A phenylalanine on one of the target's helices sits at the heart of this site, where two helices of the starting 70-residue minibinder meet it. The target is the TipAS antibiotic-recognition domain-containing protein from Actinomycetota. Every structure and binding effect described here is computed, not measured.

Target sequence: MSQYEQEVEKRWGDTSEYRQSKERTSRYSPADFELAKVDQEAATEAFAYAYGNSLPITSSEAQAAVIAHRDAISKWFYDCSVEMQKNLALMYVSDERFKKYYDDRLRGLAQYVHDAIVAQPN

Starting binder: SIKEKLLEILEEFRDEIGEKAYNEIREEIIEKTGEKEIKEIKEKLKEYFKLLAHVNPAAFKGYNLLEKLN

Predicted structure:
């Protein structure tokens, strides 16, 4: 596990994001998690569309996927800041199993997702 | 057994899964007796932990434990 990944994991337990996630998920059934999965997959498909069509990471399509990704997290788990989203994006490219989630869909997608998230305006 | 190991992983990550889903999944694991049915629950849990790990870094360990479980 990278030093960055270890630091994110260590800090997570003391964050407002963790507290929000714990409170929100305490009431979720498995059916609720399936709905959250649908929203997450929709964001992934938006990234895949932009990447599969060779659109720049700064294109309106790629940045709409970035917003959809952050909105899906904010809807179901915690108010996701741009900073938190960028921290998650680093995790996605730092671990082969996270990369596999995206790259099984399209080779190189994990890096595209990360780069689009990092490129978003503040 | 695989059932016992699933229950241990579920308990360790109870906070990440949330109380309601935890109780529902635990009851399903306890009630099932067939190897195929337990394997299906394991795969469903892997999908839930994969989702959780994308938003909650603490869940990544649970996903790894489930990936290693046969």
């Amino acid at each position: 596990m990278s030093q960055y990944e270890q630091e994110v994991e260590k800090r997570w337990g003391d964050t407002s994001e963790y507290r929000q996630s714990k409170e929100r998920t305490s009431r979720y059934s498995p059916a609720d998690f399936e709905l959250a999965k649908v929203d997450q997959e929709a964001a992934t498909e938006a990234f895949a569309y932009a990447y599969g069509n060779s659109l720049p990471i700064t294109s309106s399509e790629a940045q709409a996927a970035v917003i959809a990704h952050r909105d899906a997290i904010s809807k179901w788990f915690y108010d996701c800041s741009v900073e938190m989203q960028k921290n998650l994006a680093l995790m996605y490219v730092s671990d082969e199993r996270f990369k596999k989630y995206y790259d099984d869909r399209l080779r190189g997608l994990a890096q595209y997702v990360h780069d689009a998230i990092v490129a978003q305006p503040n | 057994s695989i059932k016992e190991k699933l229950l241990e992983i579920l308990e360790e990550f109870r906070d990440e899964i949330g109380e309601k889903a935890y109780n529902e999944i635990r009851e399903e694991i306890i009630e099932k007796t067939g190897e195929k049915e337990i394997k299906e629950i394991k795969e469903k849990l892997k999908e839930y932990f994969k989702l959780l790990a994308h938003v909650n870094p603490a869940a990544f360990k649970g996903y790894n434990l489930l990936e290693k479980l046969n």

All mutations are in the binder. Each mutant is built from, and compared with, the template, meaning the best design so far.

## Mutant 1

Q: Do N56F and A58H leave predicted binding intact?

A: Yes, essentially untouched. Loop residue N56 hydrogen-bonds to target W12, whereas F56 lies against target S21 and Y78. H58 reaches target E9, which alanine only grazed. The gains may offset the loss, and the template stays.

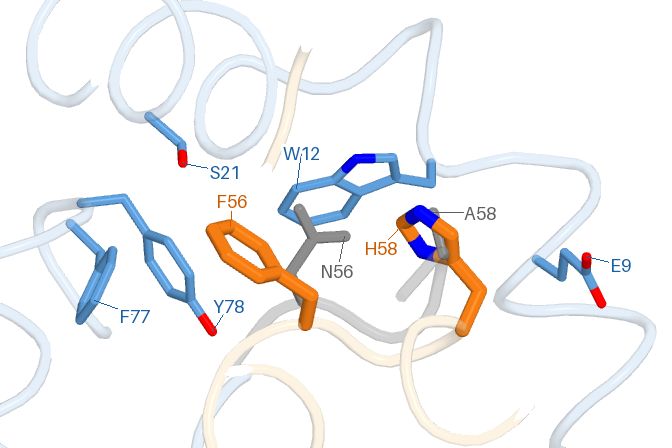
N56F and A58H near target E9, W12, S21 and Y78, with old side chains gray, new ones orange and target residues blue. Each close-up shows one of several predicted models, with close polar atoms joined by dashes; a bond that most other predictions lack is treated as absent in the text.

## Mutant 2

Q: Is the predicted effect of I2F with V55G on affinity enhancing, neutral or detrimental?

A: Enhancing. Position 2 has no lasting target contact either way. G55, in helix 3, gives up valine's packing against target I73, F77 and Y78 but keeps the backbone hydrogen bond to Y78, and binder L52 now reaches F77. Removing bulk may let the helix settle differently, though neither mutation is tested alone. Both enter the template.

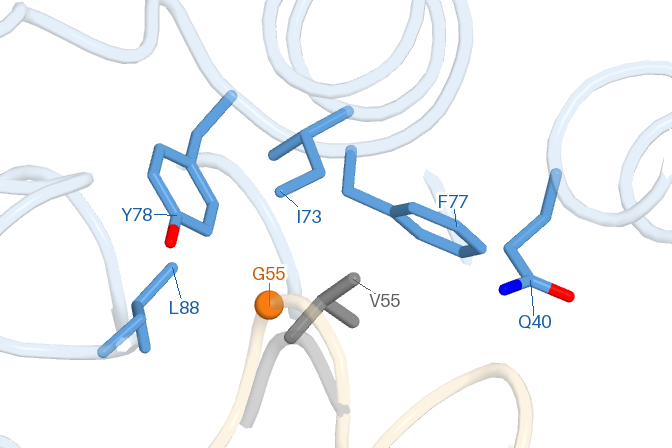
V55G beside target I73, F77 and Y78.

## Mutant 3

Q: Would you expect H54Y to destabilise the complex?

A: No, predicted stability stays about the same. Tyrosine keeps histidine's packing against target Q40, Y92, F98 and Y101 but loses its hydrogen bonds to Y92 and Y102. Either ring seems to suit this aromatic pocket. The template keeps H54.

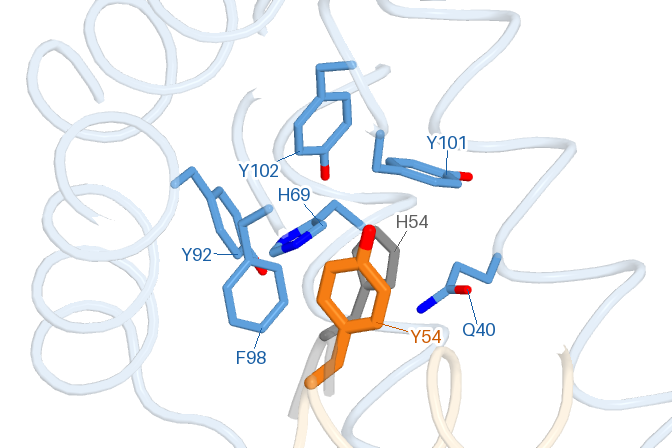
H54Y among target Q40, Y92, F98, Y101 and Y102.

## Mutant 4

Q: Would the D15Y, L51K mutant bind less well than the template?

A: Yes, far less well by prediction, and it finds no reliable placement. In the template, D15 forms a salt bridge with target K22, and L51 nestles among target F33, A36, K37, Q40 and F77. Tyrosine cannot supply that bridge, and lysine would bring charge into a largely nonpolar spot. Either could be responsible.

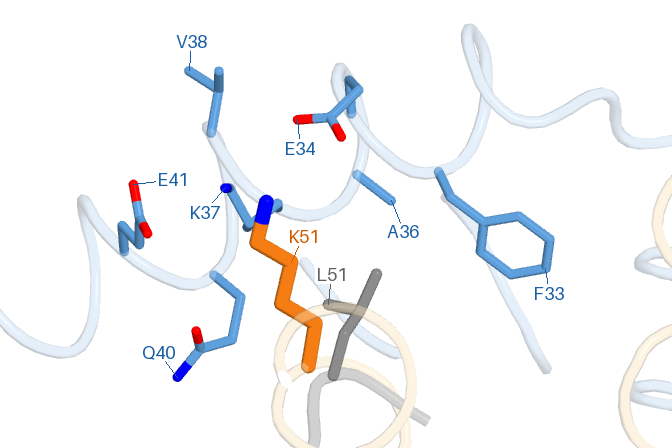
L51K laid onto the template's pose, near target F33, A36, K37 and Q40.

## Mutant 5

Q: Tell me whether D15H affects binding.

A: It seems to: predicted binding weakens. In place of aspartate's salt bridge, histidine only brushes target K22 and T25. This single mutation suggests that helix 1 benefits from a negative charge facing the lysine.

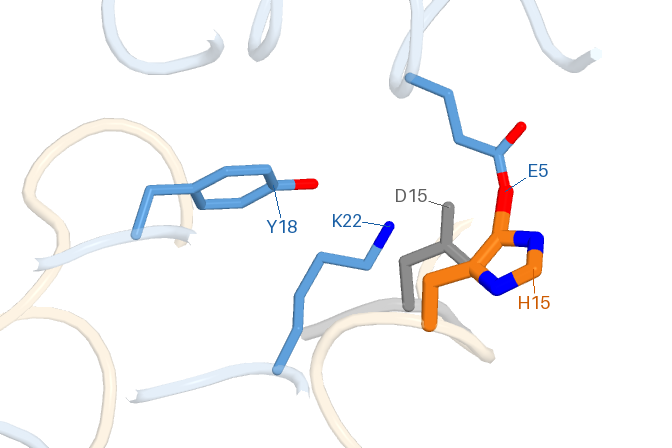
D15H near target Y18 and K22.

## Mutant 6

Q: I'm curious whether L51F leaves the target bound more firmly.

A: No, less firmly in the model. The binder adopts another pose, with F51 against target E7, V8, R11, W12 and F98. The rigid ring probably fits poorly in leucine's niche between target F33 and F77.

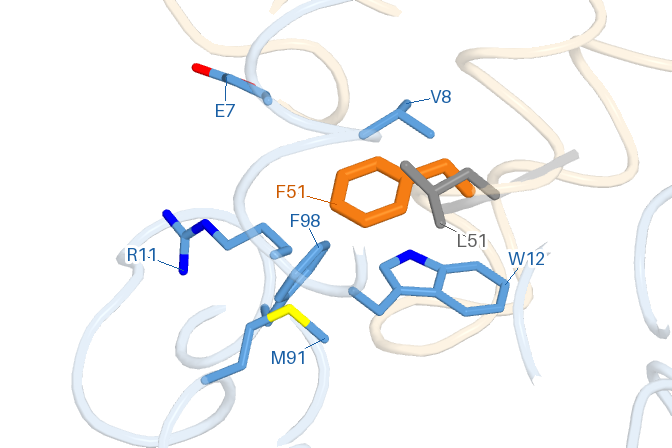
L51F near target E7, V8, R11, W12 and F98, with the old binder laid onto the new pose.

## Mutant 7

Q: Does binding survive A21R and E24Q?

A: No, predicted binding is severely impaired, with no dependable pose. In the template's helix 2, A21 makes a backbone hydrogen bond with target Y28 and touches S29 and F33, while E24 rests against target P30. Arginine may crowd this close approach, but the lost charge at position 24 could also matter.

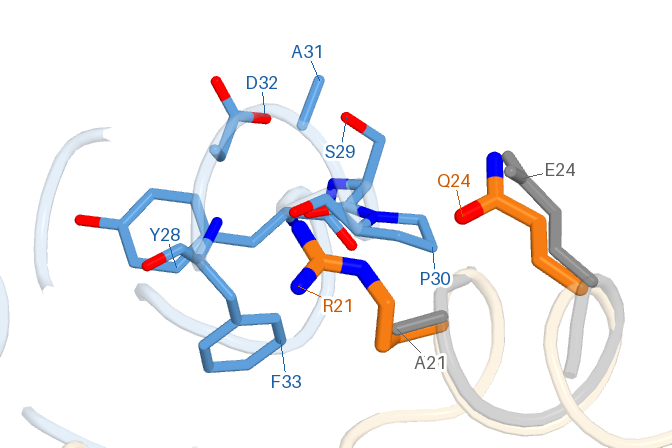
A21R and E24Q laid onto the template's pose, near target Y28, S29, P30 and F33.

## Mutant 8

Q: How would you classify the predicted effect of K50E with N64D on affinity?

A: Strongly enhancing. K50 leans on target Y101; E50 keeps that contact, reaches target F98 and hydrogen-bonds to Q40. In helix 4, D64 turns asparagine's hydrogen bond with target R97 into a salt bridge. Both changes plausibly help, though their shares are unknown, and both join the template.

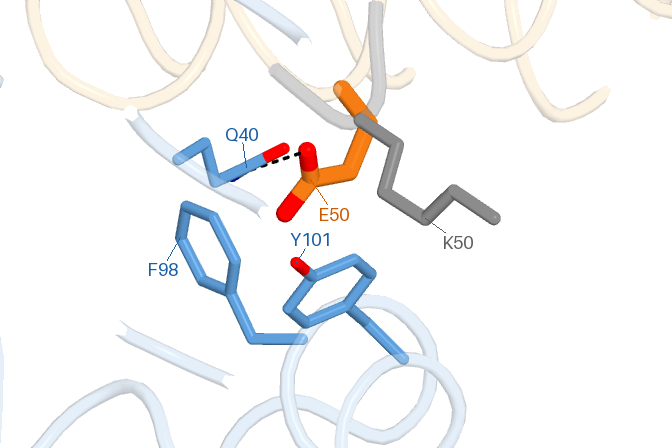
K50E beside target Q40, F98 and Y101.

## Mutant 9

Q: Would you expect G18R and E50D to destabilise the complex?

A: Yes, it is likely greatly destabilised, and no convincing pose emerges. Loop residue G18 only skims target T25 and S26, so arginine might intrude there or strain the turn. Aspartate may be too short for E50's contacts with target Q40, F98 and Y101. These explanations cannot be separated.

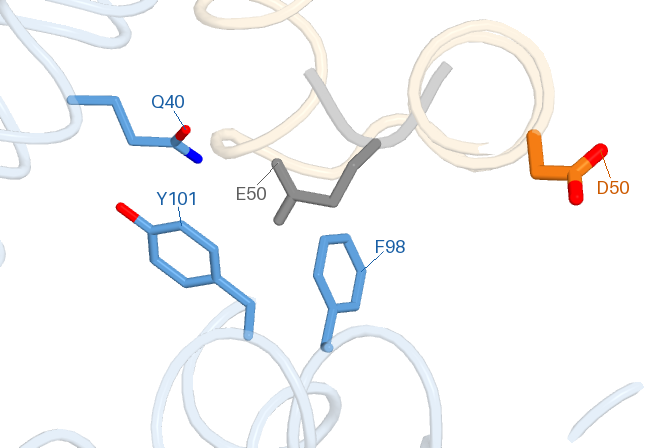
E50D laid onto the template's pose, near target Q40, F98 and Y101.

## Mutant 10

Q: Would the N56V mutant bind less well than the template?

A: Yes, it is predicted to. N56 now lies against target Y18, whereas valine touches W12. Binder E50 also loses target Q40 and F98, and binder F60 loses D95. A side chain branched so near the backbone may reshape the loop and shift the flanking helices.

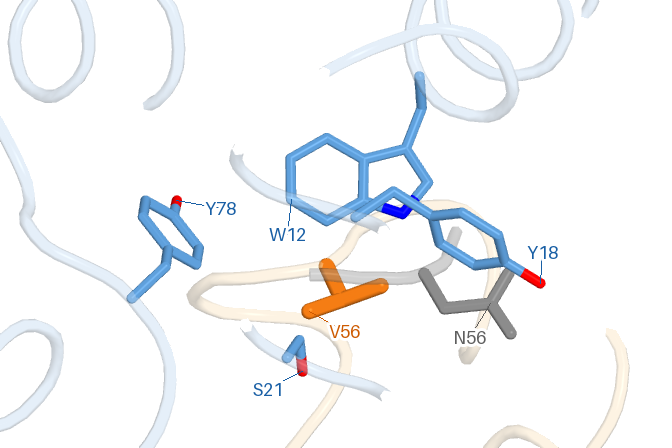
N56V among target W12, Y18, S21 and Y78.

## Mutant 11

Q: Do E24K and A53S affect how the binder holds the target?

A: They seem to: predicted binding weakens sharply. Position 24 still touches target P30, and position 53 still touches F98. Elsewhere, binder E50 loses target Q40 and F98, and binder H54 loses L88. Charge reversal or added polarity could be the cause, but the mutated residues' own contacts do not explain the drop.

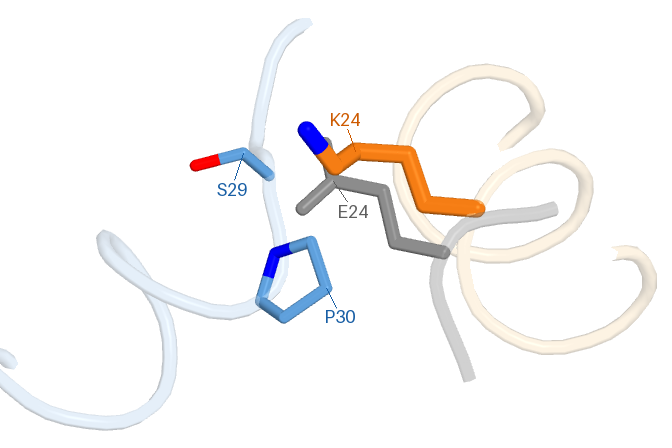
E24K beside target S29 and P30.

## Mutant 12

Q: I would appreciate your insight: does E50F hold the target more firmly?

A: Yes, more firmly by prediction. Phenylalanine gives up the hydrogen bond to target Q40 but stays against F98 and Y101, where a ring probably suits its aromatic neighbours better than a carboxylate does. Binder I17 and L51 also gain target F33, although L51 loses F77. F50 enters the template.

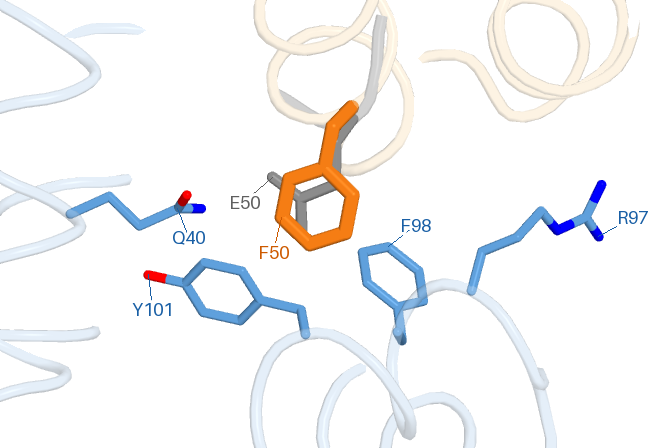
E50F beside target Q40, F98 and Y101.

## Mutant 13

Q: Do N56G and D64E leave binding intact?

A: No, they greatly impair predicted binding. E64 preserves the salt bridge with target R97, but G56 loses target Y18 and scarcely reaches W12. Binder K61 also loses its salt bridge with target E9. Glycine may loosen the loop, though the longer acid cannot be ruled out.

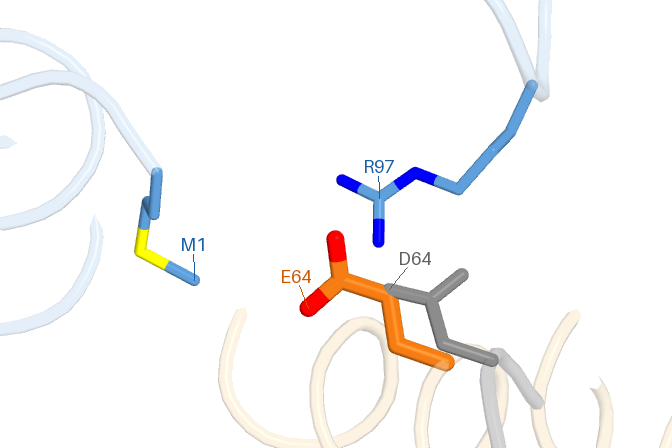
D64E beside target R97.

## Mutant 14

Q: Is L51M predicted to be enhancing, neutral or detrimental for affinity?

A: Neutral. Methionine keeps leucine's contacts with target F33, K37 and Q40 and adds A36 and F77, while binder H54 switches its hydrogen bond from target Q40 to Y92. A flexible nonpolar chain apparently fits where phenylalanine does not. The template keeps L51.

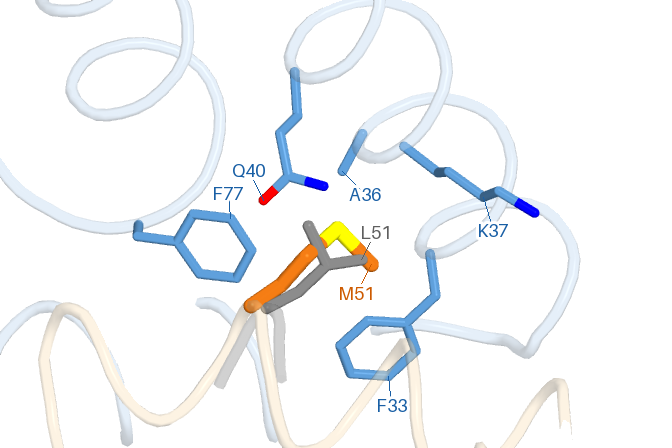
L51M among target F33, A36, K37, Q40 and F77.

## Mutant 15

Q: Would you expect A21I with E24F to destabilise the complex?

A: Yes, it is likely destabilised. I21 touches target S29, P30 and F33 but lacks alanine's backbone hydrogen bond with Y28, while F24 stays against P30. Binder I17 loses target F33, and binder I25 and Y48 lose P30. Added bulk at either position may push helix 2 out of place.

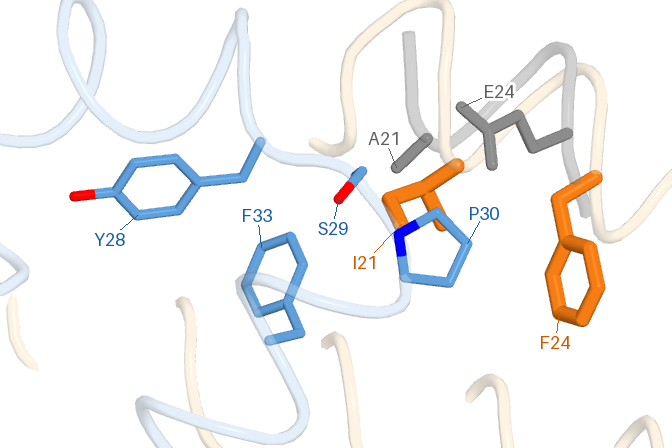
A21I and E24F near target Y28, S29, P30 and F33.

## Mutant 16

Q: Would the K20F, Y48F mutant bind less well than the template?

A: Yes, far less well in the model. K20 runs along target R27, Y28 and S29, whereas F20 reaches only S29. F48 keeps tyrosine's packing against target P30, F33 and E34 but has no hydroxyl to hydrogen-bond with E34. Either loss could contribute.

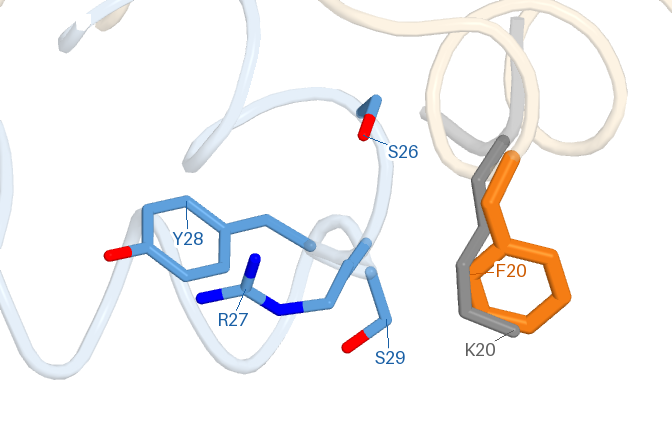
K20F beside target R27, Y28 and S29.

## What the target wants

The best design is mutant 12, which carries I2F, K50F, V55G and N64D relative to the start. It is predicted to bind far better, with a confidently modelled interface.

Final binder: SFKEKLLEILEEFRDEIGEKAYNEIREEIIEKTGEKEIKEIKEKLKEYFFLLAHGNPAAFKGYDLLEKLN

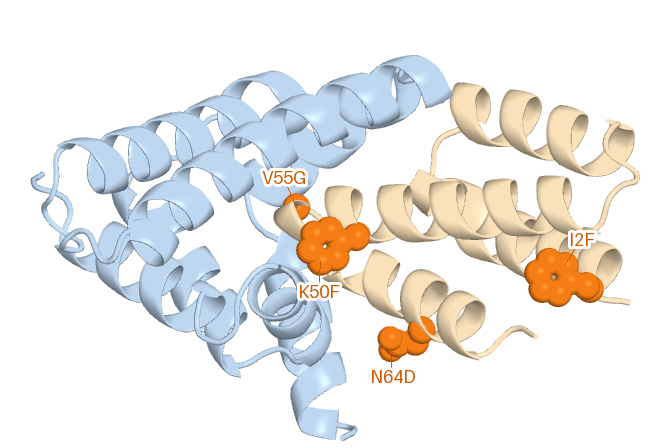
The final complex, with the target pale blue, the binder pale orange and side chains that differ from the start as orange spheres.

The predictions favor a largely nonpolar core on binder helix 3: phenylalanine at 50 against target F98 and Y101, leucine or methionine at 51 beside target F33, and histidine or tyrosine at 54 near target Y92 and F98. Around it, they favor aspartate at 15 facing target K22 and asparagine at loop position 56.

Support from paired mutations is less certain. It points to glycine at 55, aspartate at 64 facing target R97, tyrosine at 48 bonding to target E34, and K20, a small A21 and E24 along the target's R27 to P30 stretch.

The predictions disfavor histidine at 15, phenylalanine at 51 and valine at 56. Lysine at 51, glycine at 56, aspartate at 50 and bulk at 21 also look risky, though each appears only alongside another mutation.